The surface this antibody Fv covers on a phage protein with a CopG ribbon-helix-helix domain is built around β-strands carrying arginine, lysine and aromatic side chains, bordered by a short loop and parts of helices.

Target: MTGIRVYTLLTPGQKAELTALAAKLDRSVSYLIGRAIKDHIGGRARYSSAEATKKVFTRTDKETADRVKAVAAANSVHEWEVVNAAVETYLEAQN

Starting Fv: VH: EVQLQESGAELMKPGASVKISCKATGYTFTEAWIEWIKQRPGHSLEWIGEIDPGDGETYYNEKVKGKVTFTADASSNTAYMQLSSLTSEDSAVYYCARNDDGMDYWGQGTTLTVSS VL: DIELTQSPATLSVTPGDSVSLSCRASQSVGQKLHWYQQKSHESPRLLIKYASKRESGIPSRFSGSGSGTDFTLSINSVETEDFGVYFCQQNYAIPITFGGGTKLDIK

Computed backbone of the complex, before any changes:
């Protein structure tokens, strides 16, 4: 594993939800972002960047980082927007 | 006005352990990762590892496996690096740095001397 | 591990000269390559981030270029305060790695 650094921007609400979930699962926010990318990338028809101001990071493998890049290119959006959408889908799935 | 203040120089004997502190001020401590870097005299910079102060997640250089432990205390805005089983190879200056799209702020360095 | 090879190891120049410092990565880091200056007995100072973006407060005589594996730091009209060691650093993957440094000396 190469530990590729990947970031996103989260809304304050998304960050609060993810932080609470991480605490509940005894995991890091970084770990949950990594799971969100692996499990939910490309699962959205639309990408939103509204009010996303909180920068957060994870480290992932090269294959996953390349998938983020490919999906971003295919949809003409930034990589961080692809990750944001994956996090939102992940959070919705946890309900 | 971001500042990283490291603890003072250490003179240690082989086999001992030491804990170096890095107190952060001027920004939200949990929003950027802290990197730890070693520099031996006349050598380049060597990355030891990093910690996410928000949740304590750590990544270590494989070369320091079993030697180094990072912790962070959000209540005091302080990151710590513990080095164990000290040898003369551990004599160096140790820096902490904030990684926010580059290591934009560095501590002043902690000189560790390990001598019998 | 991504190895960064800096060349030359030392540059001896007269103030007013223009110089270029090379950093080559053993594999692509995209643009996640940063440049630092370290003066004697001081902490490193971030100069250029993402290959080409000057950090706030860095004089315009410093510039960076490159992408992937080949990167250059340029100093246009070196001043006496610029002497020291320059390091490149990749921020793409762990382990984070630094180049061996280029020492900029007065001739």
């Amino acid at each position: 594993m190469t530990g590729i650094r990947v970031y996103t921007l989260l809304t304050p609400g998304q960050k609060a939800e993810l932080t609470a979930l991480a605490a509940k699962l005894d995991r890091s926010v970084s770990y949950l972002i990594g799971r969100a990318i692996k499990d939910h990338i490309g699962g959205r028809a639309r990408y939103s960047s509204a009010e996303a101001t909180k920068k957060v990071f994870t480290r992932t493998d090269k294959e996953t980082a390349d998938r983020v890049k490919a999906v971003a290119a295919a949809n003409s959006v930034h990589e961080w927007e692809v990750v944001n959408a994956a996090v939102e889908t992940y959070l919705e799935a946890q309900n | 006005e971001v500042q990283l203040q490291e603890s003072g120089a250490e003179l240690m004997k082989p086999g001992a352990s030491v804990k170096i502190s890095c107190k952060a001020t001027g920004y939200t401590f949990t929003e950027a990762w802290i990197e730890w870097i070693k520099q031996r005299p006349g050598h380049s910079l060597e990355w030891i590892g990093e910690i996410d102060p928000g949740d304590g997640e750590t990544y270590y250089n494989e070369k320091v496996k079993g030697k180094v432990t990072f912790t962070a205390d959000a209540s005091s805005n302080t990151a710590y690096m513990q080095l164990s089983s000290l040898t003369s190879e551990d004599s160096a200056v140790y820096y902490c740095a904030r990684n926010d799209d580059g290591m934009d702020y560095w501590g002043q360095g902690t000189t560790l001397t390990v001598s019998s | 591990d991504i190895e960064l090879t800096q060349s030359p190891a030392t540059l001896s120049v007269t103030p007013g000269d223009s110089v270029s410092l090379s950093c080559r990565a053993s594999q692509s880091v995209g643009q996640k390559l940063h440049w630092y200056q370290q003066k004697s007995h001081e902490s490193p100072r971030l100069l250029i981030k993402y290959a080409s973006k000057r950090e706030s407060g860095i004089p315009s005589r410093f510039s960076g270029s490159g992408s992937g594996t080949d990167f250059t730091l340029s100093i246009n009209s070196v001043e006496t305060e610029d002497f020291g060691v320059y390091f490149c650093q990749q921020n793409y993957a762990i382990p984070i790695t630094f180049g061996g440094g280029t020492k900029l000396d007065i001739k």

Every effect described here rests on how a structure predictor scores the interface, so structures and outcomes alike are computed, not measured. H: and L: mark the heavy and light chains, target residues have no prefix, and numbering is sequential along each chain.

## Mutant 1: L:Y92W/L:I94T

In CDR-L3, L:Y92 rests against I4 and pairs backbones with R5, while L:I94 pairs with T2 and G3 and contacts R59. Predicted affinity decreases sharply, and no reliable binding mode emerges. The larger ring or the smaller, polar threonine may upset this backbone pairing.

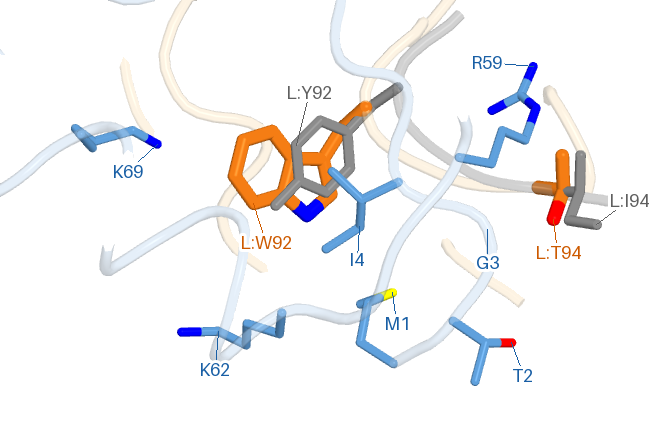
L:Y92W/L:I94T near G3, I4 and R59, with old side chains gray, new ones orange and target residues blue. Here and below, any dashes link polar atoms that lie close in one sampled model; a bond that most other predictions lack is treated as absent in the text.

## Mutant 2: H:E57I/L:I94V/L:I96T

H:E57 in CDR-H2 hydrogen-bonds to S28 and S30, L:I94 lies against G3 and R59, and L:I96 grazes R59. The mutant is far inferior by the score. Its placement is uncertain, and no single mutation can be blamed.

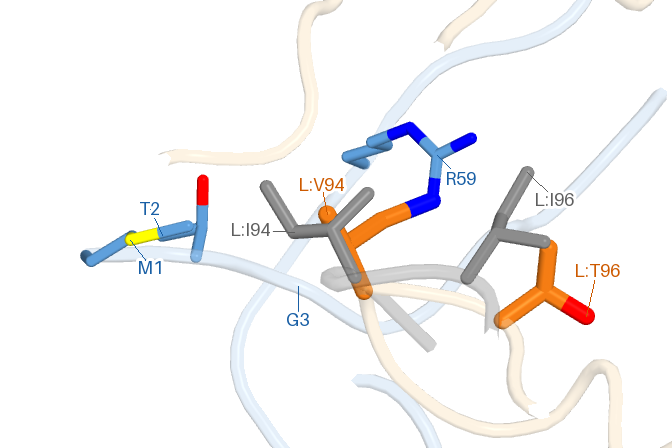
L:I94V and L:I96T beside T2, G3 and R59.

## Mutant 3: L:I96Y

This time L:I96, at the fringe of R59, changes alone. The result badly underperforms in silico. There is no trustworthy pose to inspect, but a tyrosine may be too bulky here.

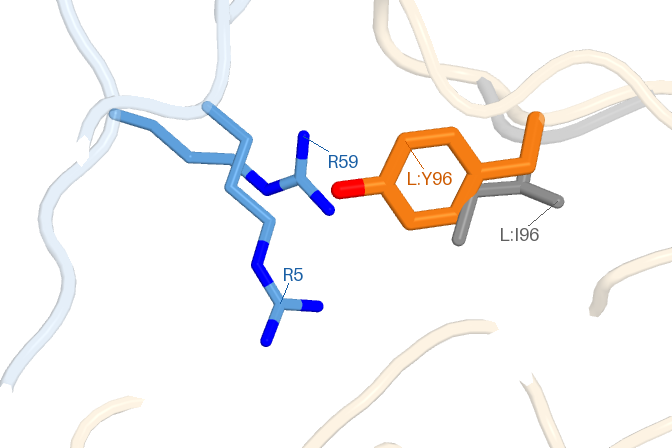
L:I96Y overlaid on the working design's pose, near R5 and R59.

## Mutant 4: H:E50D/H:E57Y

H:E50 forms a salt bridge with R59, and H:E57 bonds to S28 and S30. This is expected to be a much weaker binder, and its position on the target is unresolved. Aspartate may fall short of R59, though the tyrosine could also be responsible.

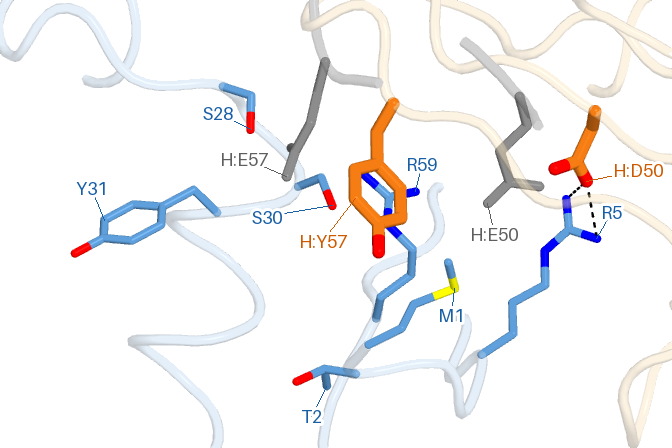
H:E50D/H:E57Y with R5, S28, S30 and R59.

## Mutant 5: H:Y59D

H:Y59 in CDR-H2 leans against R59. With aspartate there, predicted affinity decreases steeply, and no convincing complex forms. A short acid apparently cannot replace a ring's packing, even beside an arginine.

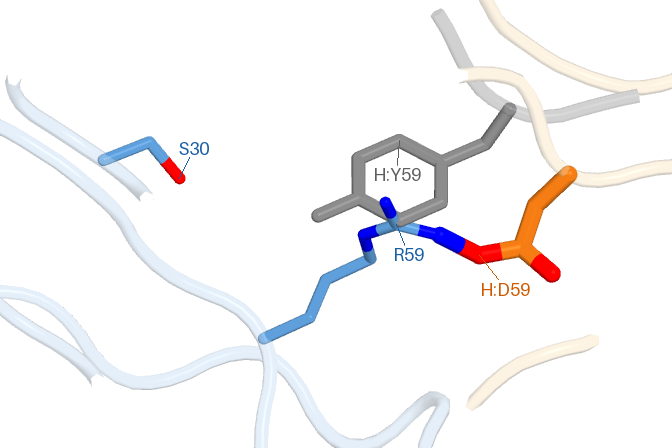
H:Y59D next to S30 and R59.

## Mutant 6: L:Q31D

L:Q31 in CDR-L1 has no lasting contact with the target. The mutant is superior by the score and becomes the working design. The aspartate makes no steady contact either, while H:D100 gains a backbone hydrogen bond to R5 and L:K32 loses its bond to the R5 backbone. These contacts offer no clear explanation, though negative charge may suit this basic surface.

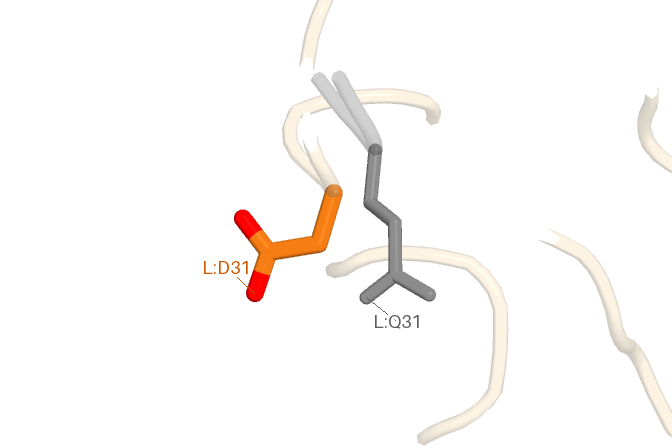
L:Q31D, with no target residue close enough to draw.

## Mutant 7: L:N91I

L:N91 in CDR-L3 only brushes R5. Isoleucine underperforms by a wide margin in silico. It skims R5 and R59, while H:W33 loses its packing against T58 and R59, and H:D55 against S28. A branched hydrophobe probably fits poorly beside the arginines.

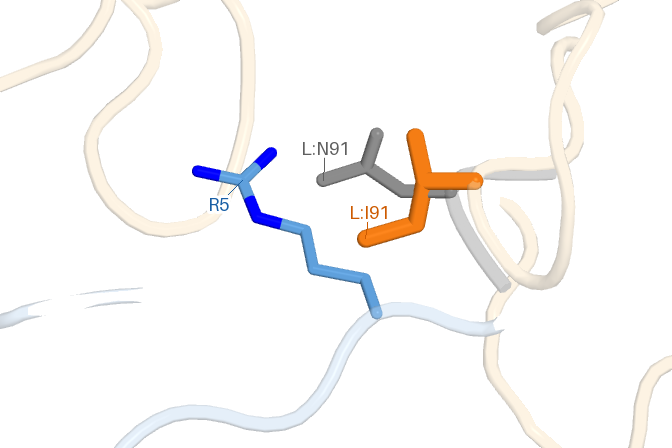
L:N91I alongside R5.

## Mutant 8: L:K32Y/L:I96E

L:K32 now has no steady partner, and L:I96 hardly reaches R59. Predicted affinity increases greatly, and both mutations are carried forward.

The pose shifts. L:Y32 lies against R5 and Y7 and hydrogen-bonds to their backbones, while L:E96 forms salt bridges with R5 and R59. H:E35 also pairs with R5 and H:W33 engages S30, although the bridge from H:E31 to K54 is lost. Exchanging a positive charge for a ring and giving the arginines a counterion are both plausible gains, but their shares cannot be separated.

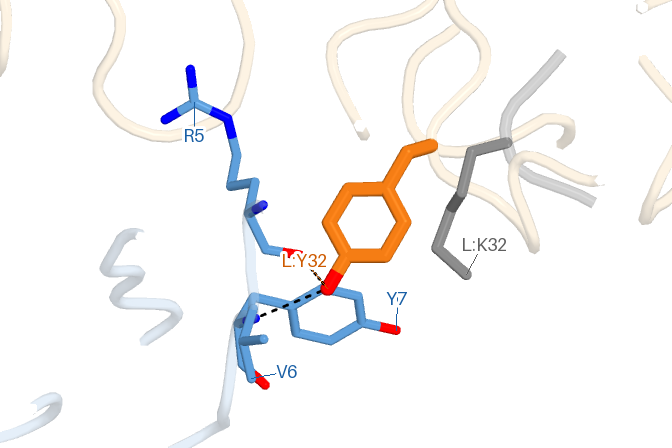
L:K32Y beside R5, V6 and Y7.

## Mutant 9: H:N99D/L:G30R/L:E96V

H:N99 in CDR-H3 contacts F57, L:G30 has no stable contact, and L:E96 bridges R5 and R59. The combination is far inferior by the score. New salt bridges join H:D99 to R5 and L:R30 to E79, but L:V96 only grazes R59, and H:E35 and H:E50 lose their bridges to R5. Dismantling the acidic cluster likely costs more than the new pairs return.

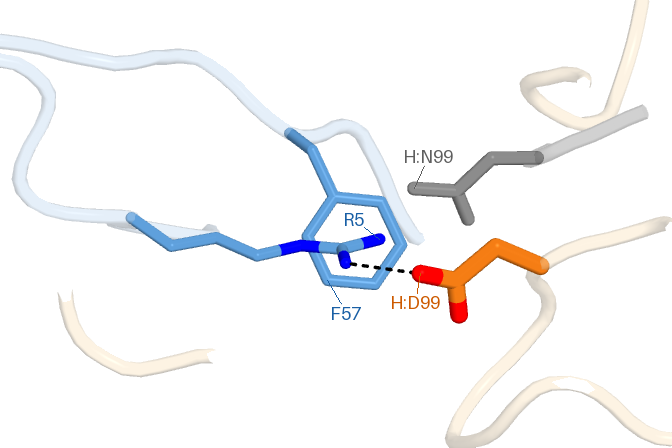
H:N99D with R5 and F57.

## Mutant 10: L:I94V

L:I94 pairs backbones with G3 and sits against G3 and R59. The valine version is expected to be a weaker binder. It keeps those contacts, but the hydrogen bonds from H:W33 to S30 and from L:D31 to Y7, both present in the working design, disappear. The missing methyl group may subtly alter how the Fv sits.

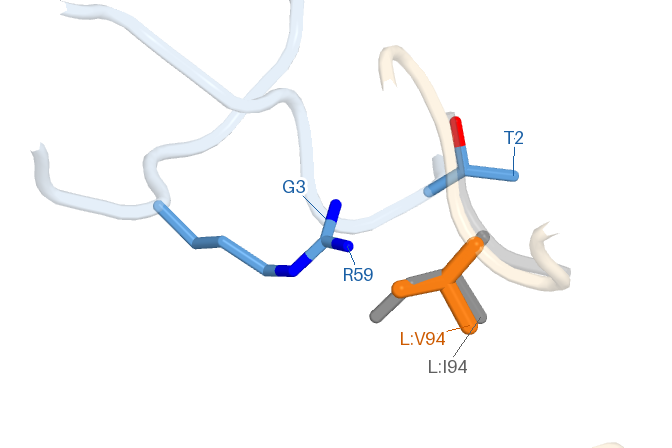
L:I94V near T2, G3 and R59.

## Mutant 11: H:D101E/L:A93I

H:D101 in CDR-H3 forms a salt bridge with K55, and L:A93 lightly touches G3, I4 and R59. Predicted affinity is essentially unchanged, so the working design stays. H:E101 trades the bridge for a bond to the K55 backbone, and L:I93 makes only glancing contacts. L:Y92 gains a hydrogen bond to K69 as H:D55 loses one to S28, so gains and losses may cancel.

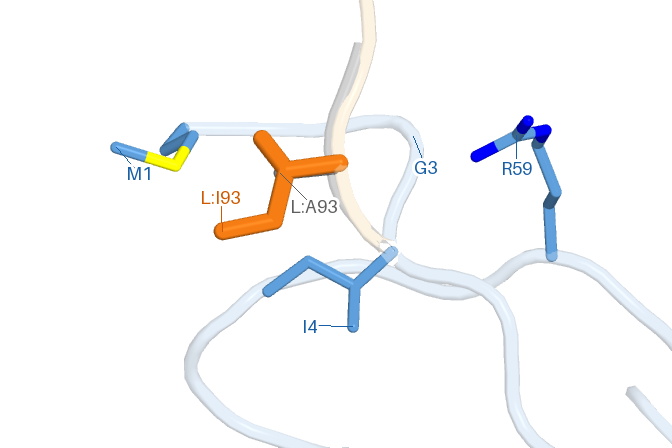
L:A93I among M1, G3, I4 and R59.

## Mutant 12: H:D52P

H:D52 in CDR-H2 hydrogen-bonds to S28. Proline underperforms severely in silico. It has no steady contact, and the bonds from H:W33 to S30, H:D55 to S28 and L:D31 to Y7 also go. Besides removing a polar group, proline probably distorts the loop.

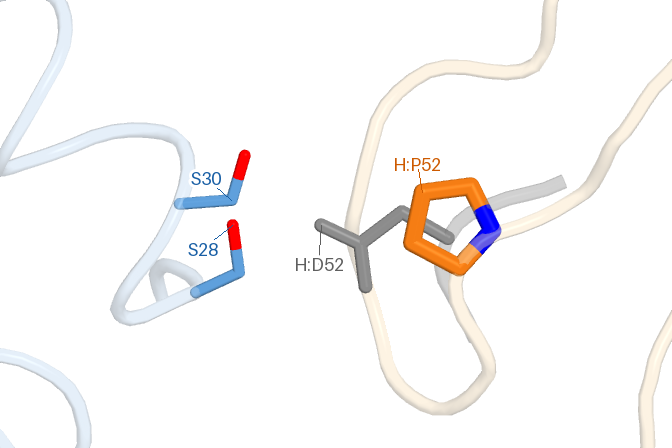
H:D52P by S28 and S30.

## Mutant 13: L:Y32E

L:Y32 covers R5 and Y7 and bonds to their backbones. Predicted affinity decreases sharply. Glutamate scarcely meets R5, the pose moves, and H:W33 lets go of S30 and R59. This site seems to need the ring and hydroxyl more than a complementary charge.

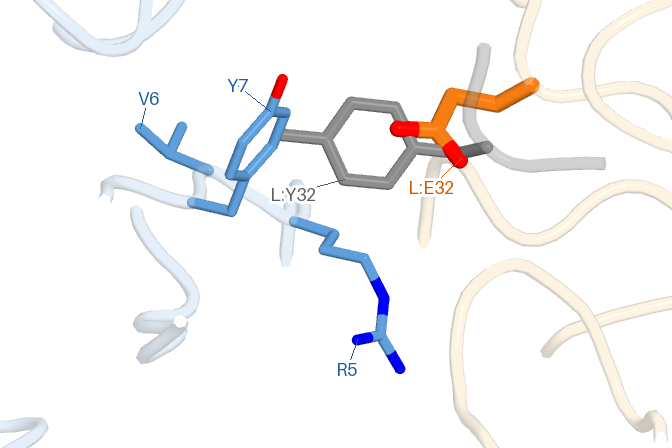
L:Y32E next to R5, V6 and Y7.

## Mutant 14: H:E57I/L:N91D/L:A93I

H:E57 no longer has a steady contact, L:N91 packs against R5 with a backbone hydrogen bond, and L:A93 skims G3, I4 and R59. The mutant outperforms the working design in silico and replaces it.

L:D91 adds a salt bridge to R5 and a backbone bond to R59, L:I93 settles against I4, and H:I57 grazes Y31. H:D55 also gains a salt bridge with R27. The extra acid at R5 is an attractive explanation, especially as L:A93I was part of a neutral pair earlier, but no mutant isolates it.

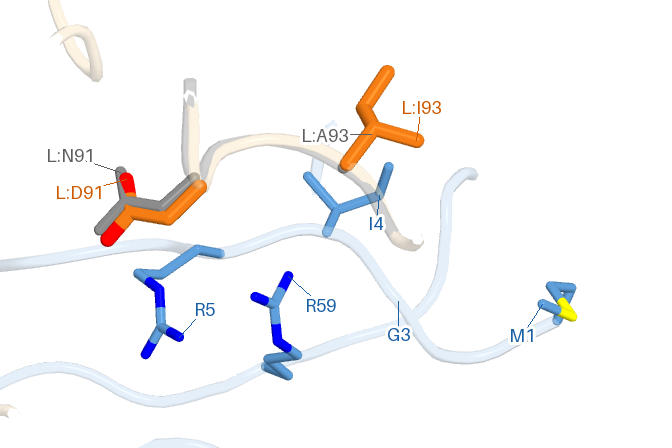
L:N91D and L:A93I with I4, R5 and R59.

## Mutant 15: L:Y32Q/L:Y92D

L:Y32 holds R5 and Y7, while L:Y92 contacts I4, hydrogen-bonds to K69 and uses its backbone to engage R5 and R59. A much weaker binder is expected. L:Q32 only brushes R5 and Y7, and L:D92 keeps just the backbone pairing with R5. Lost aromatic packing at either or both sites is the likely cause.

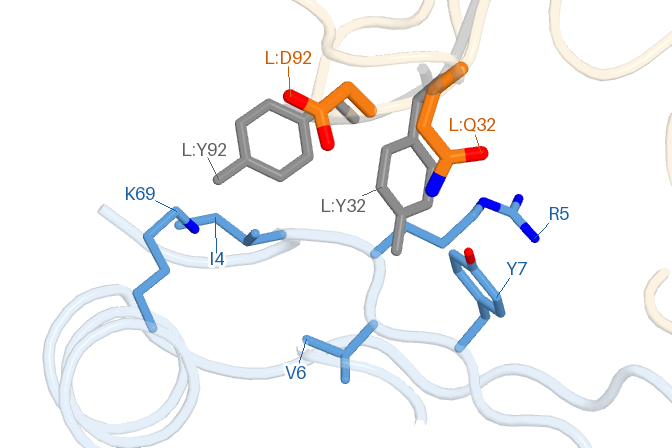
L:Y32Q/L:Y92D near I4, R5, Y7 and K69.

## Mutant 16: L:Y50K/L:Y92V

L:Y50 in CDR-L2 rests on Y7 and K55, and the L:Y92 side chain meets I4 and K69. By the score, this pair is far inferior. L:K50 hardly reaches Y7, and L:V92 retains only backbone bonds. Both rings are gone, and the new lysine may also repel K55.

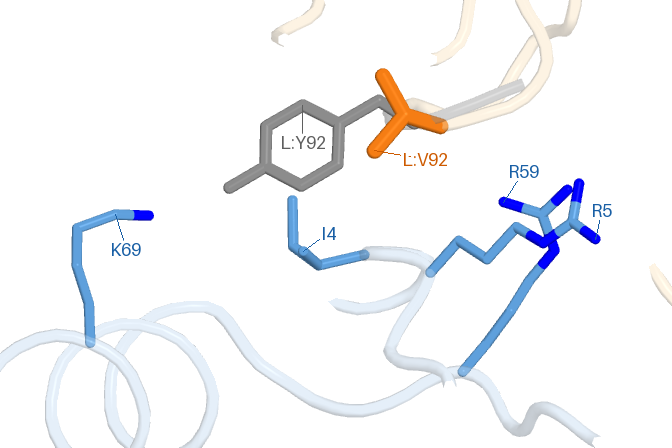
L:Y92V with I4, R5, R59 and K69.

## Mutant 17: H:D55A

H:D55 in CDR-H2 bridges to R27, hydrogen-bonds to S28 and touches Y31. The mutant performs about equally in silico and is not kept. Alanine merely grazes S28 and Y31, and the bridge from H:D101 to K55 also disappears. The contacts do not explain this tolerance, though exposed salt bridges often contribute little because water competes for them.

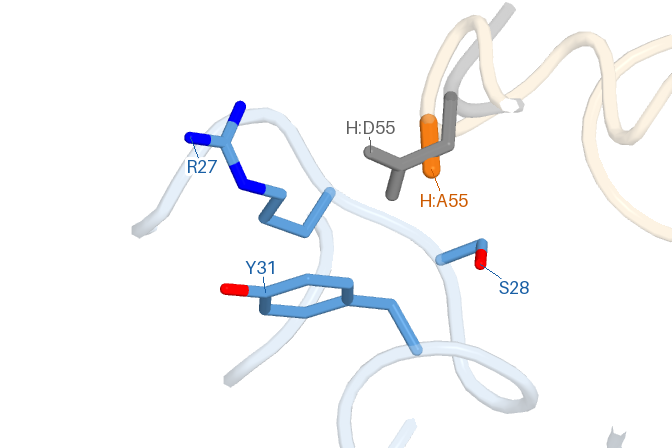
H:D55A beside R27, S28 and Y31.

## The resulting design and what the predictions favor

The best design is mutant 14, carrying H:E57I/L:Q31D/L:K32Y/L:N91D/L:A93I/L:I96E. It is far superior to the start by the score, with a confidently modelled interface.

Final Fv: VH: EVQLQESGAELMKPGASVKISCKATGYTFTEAWIEWIKQRPGHSLEWIGEIDPGDGITYYNEKVKGKVTFTADASSNTAYMQLSSLTSEDSAVYYCARNDDGMDYWGQGTTLTVSS VL: DIELTQSPATLSVTPGDSVSLSCRASQSVGDYLHWYQQKSHESPRLLIKYASKRESGIPSRFSGSGSGTDFTLSINSVETEDFGVYFCQQDYIIPETFGGGTKLDIK

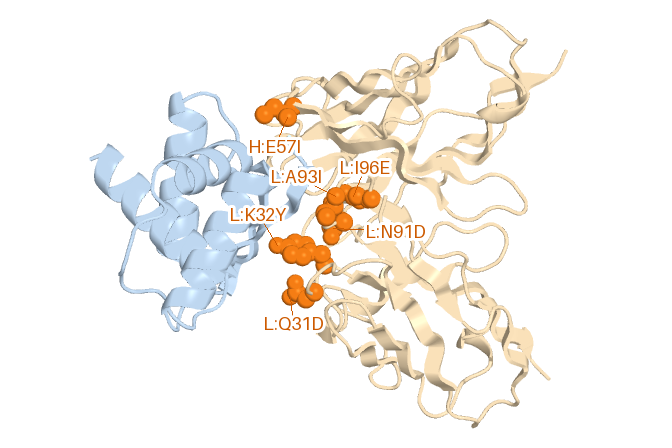
The whole final complex, with the target pale blue, the binder pale orange and side chains that differ from the start as orange spheres.

The predictions favor an acidic cluster around R5 and R59, supplied by H:E35, H:E50, L:D91 and L:E96. Around it they favor aromatics: L:Y32 on R5 and Y7, L:Y50 on Y7 and K55, L:Y92 on I4, and H:W33 and H:Y59 on R59. CDR-L3 pairs backbones with G3 and R5, with isoleucine preferred over valine at L:94. At the target loop, H:D55 is dispensable, whereas H:D52 is best kept.

They disfavor hydrophobic replacements at L:91 and L:96, proline at H:52, and trading interface tyrosines for smaller side chains. Even on this basic surface, an acid is predicted to be a poor substitute for a well-packed ring.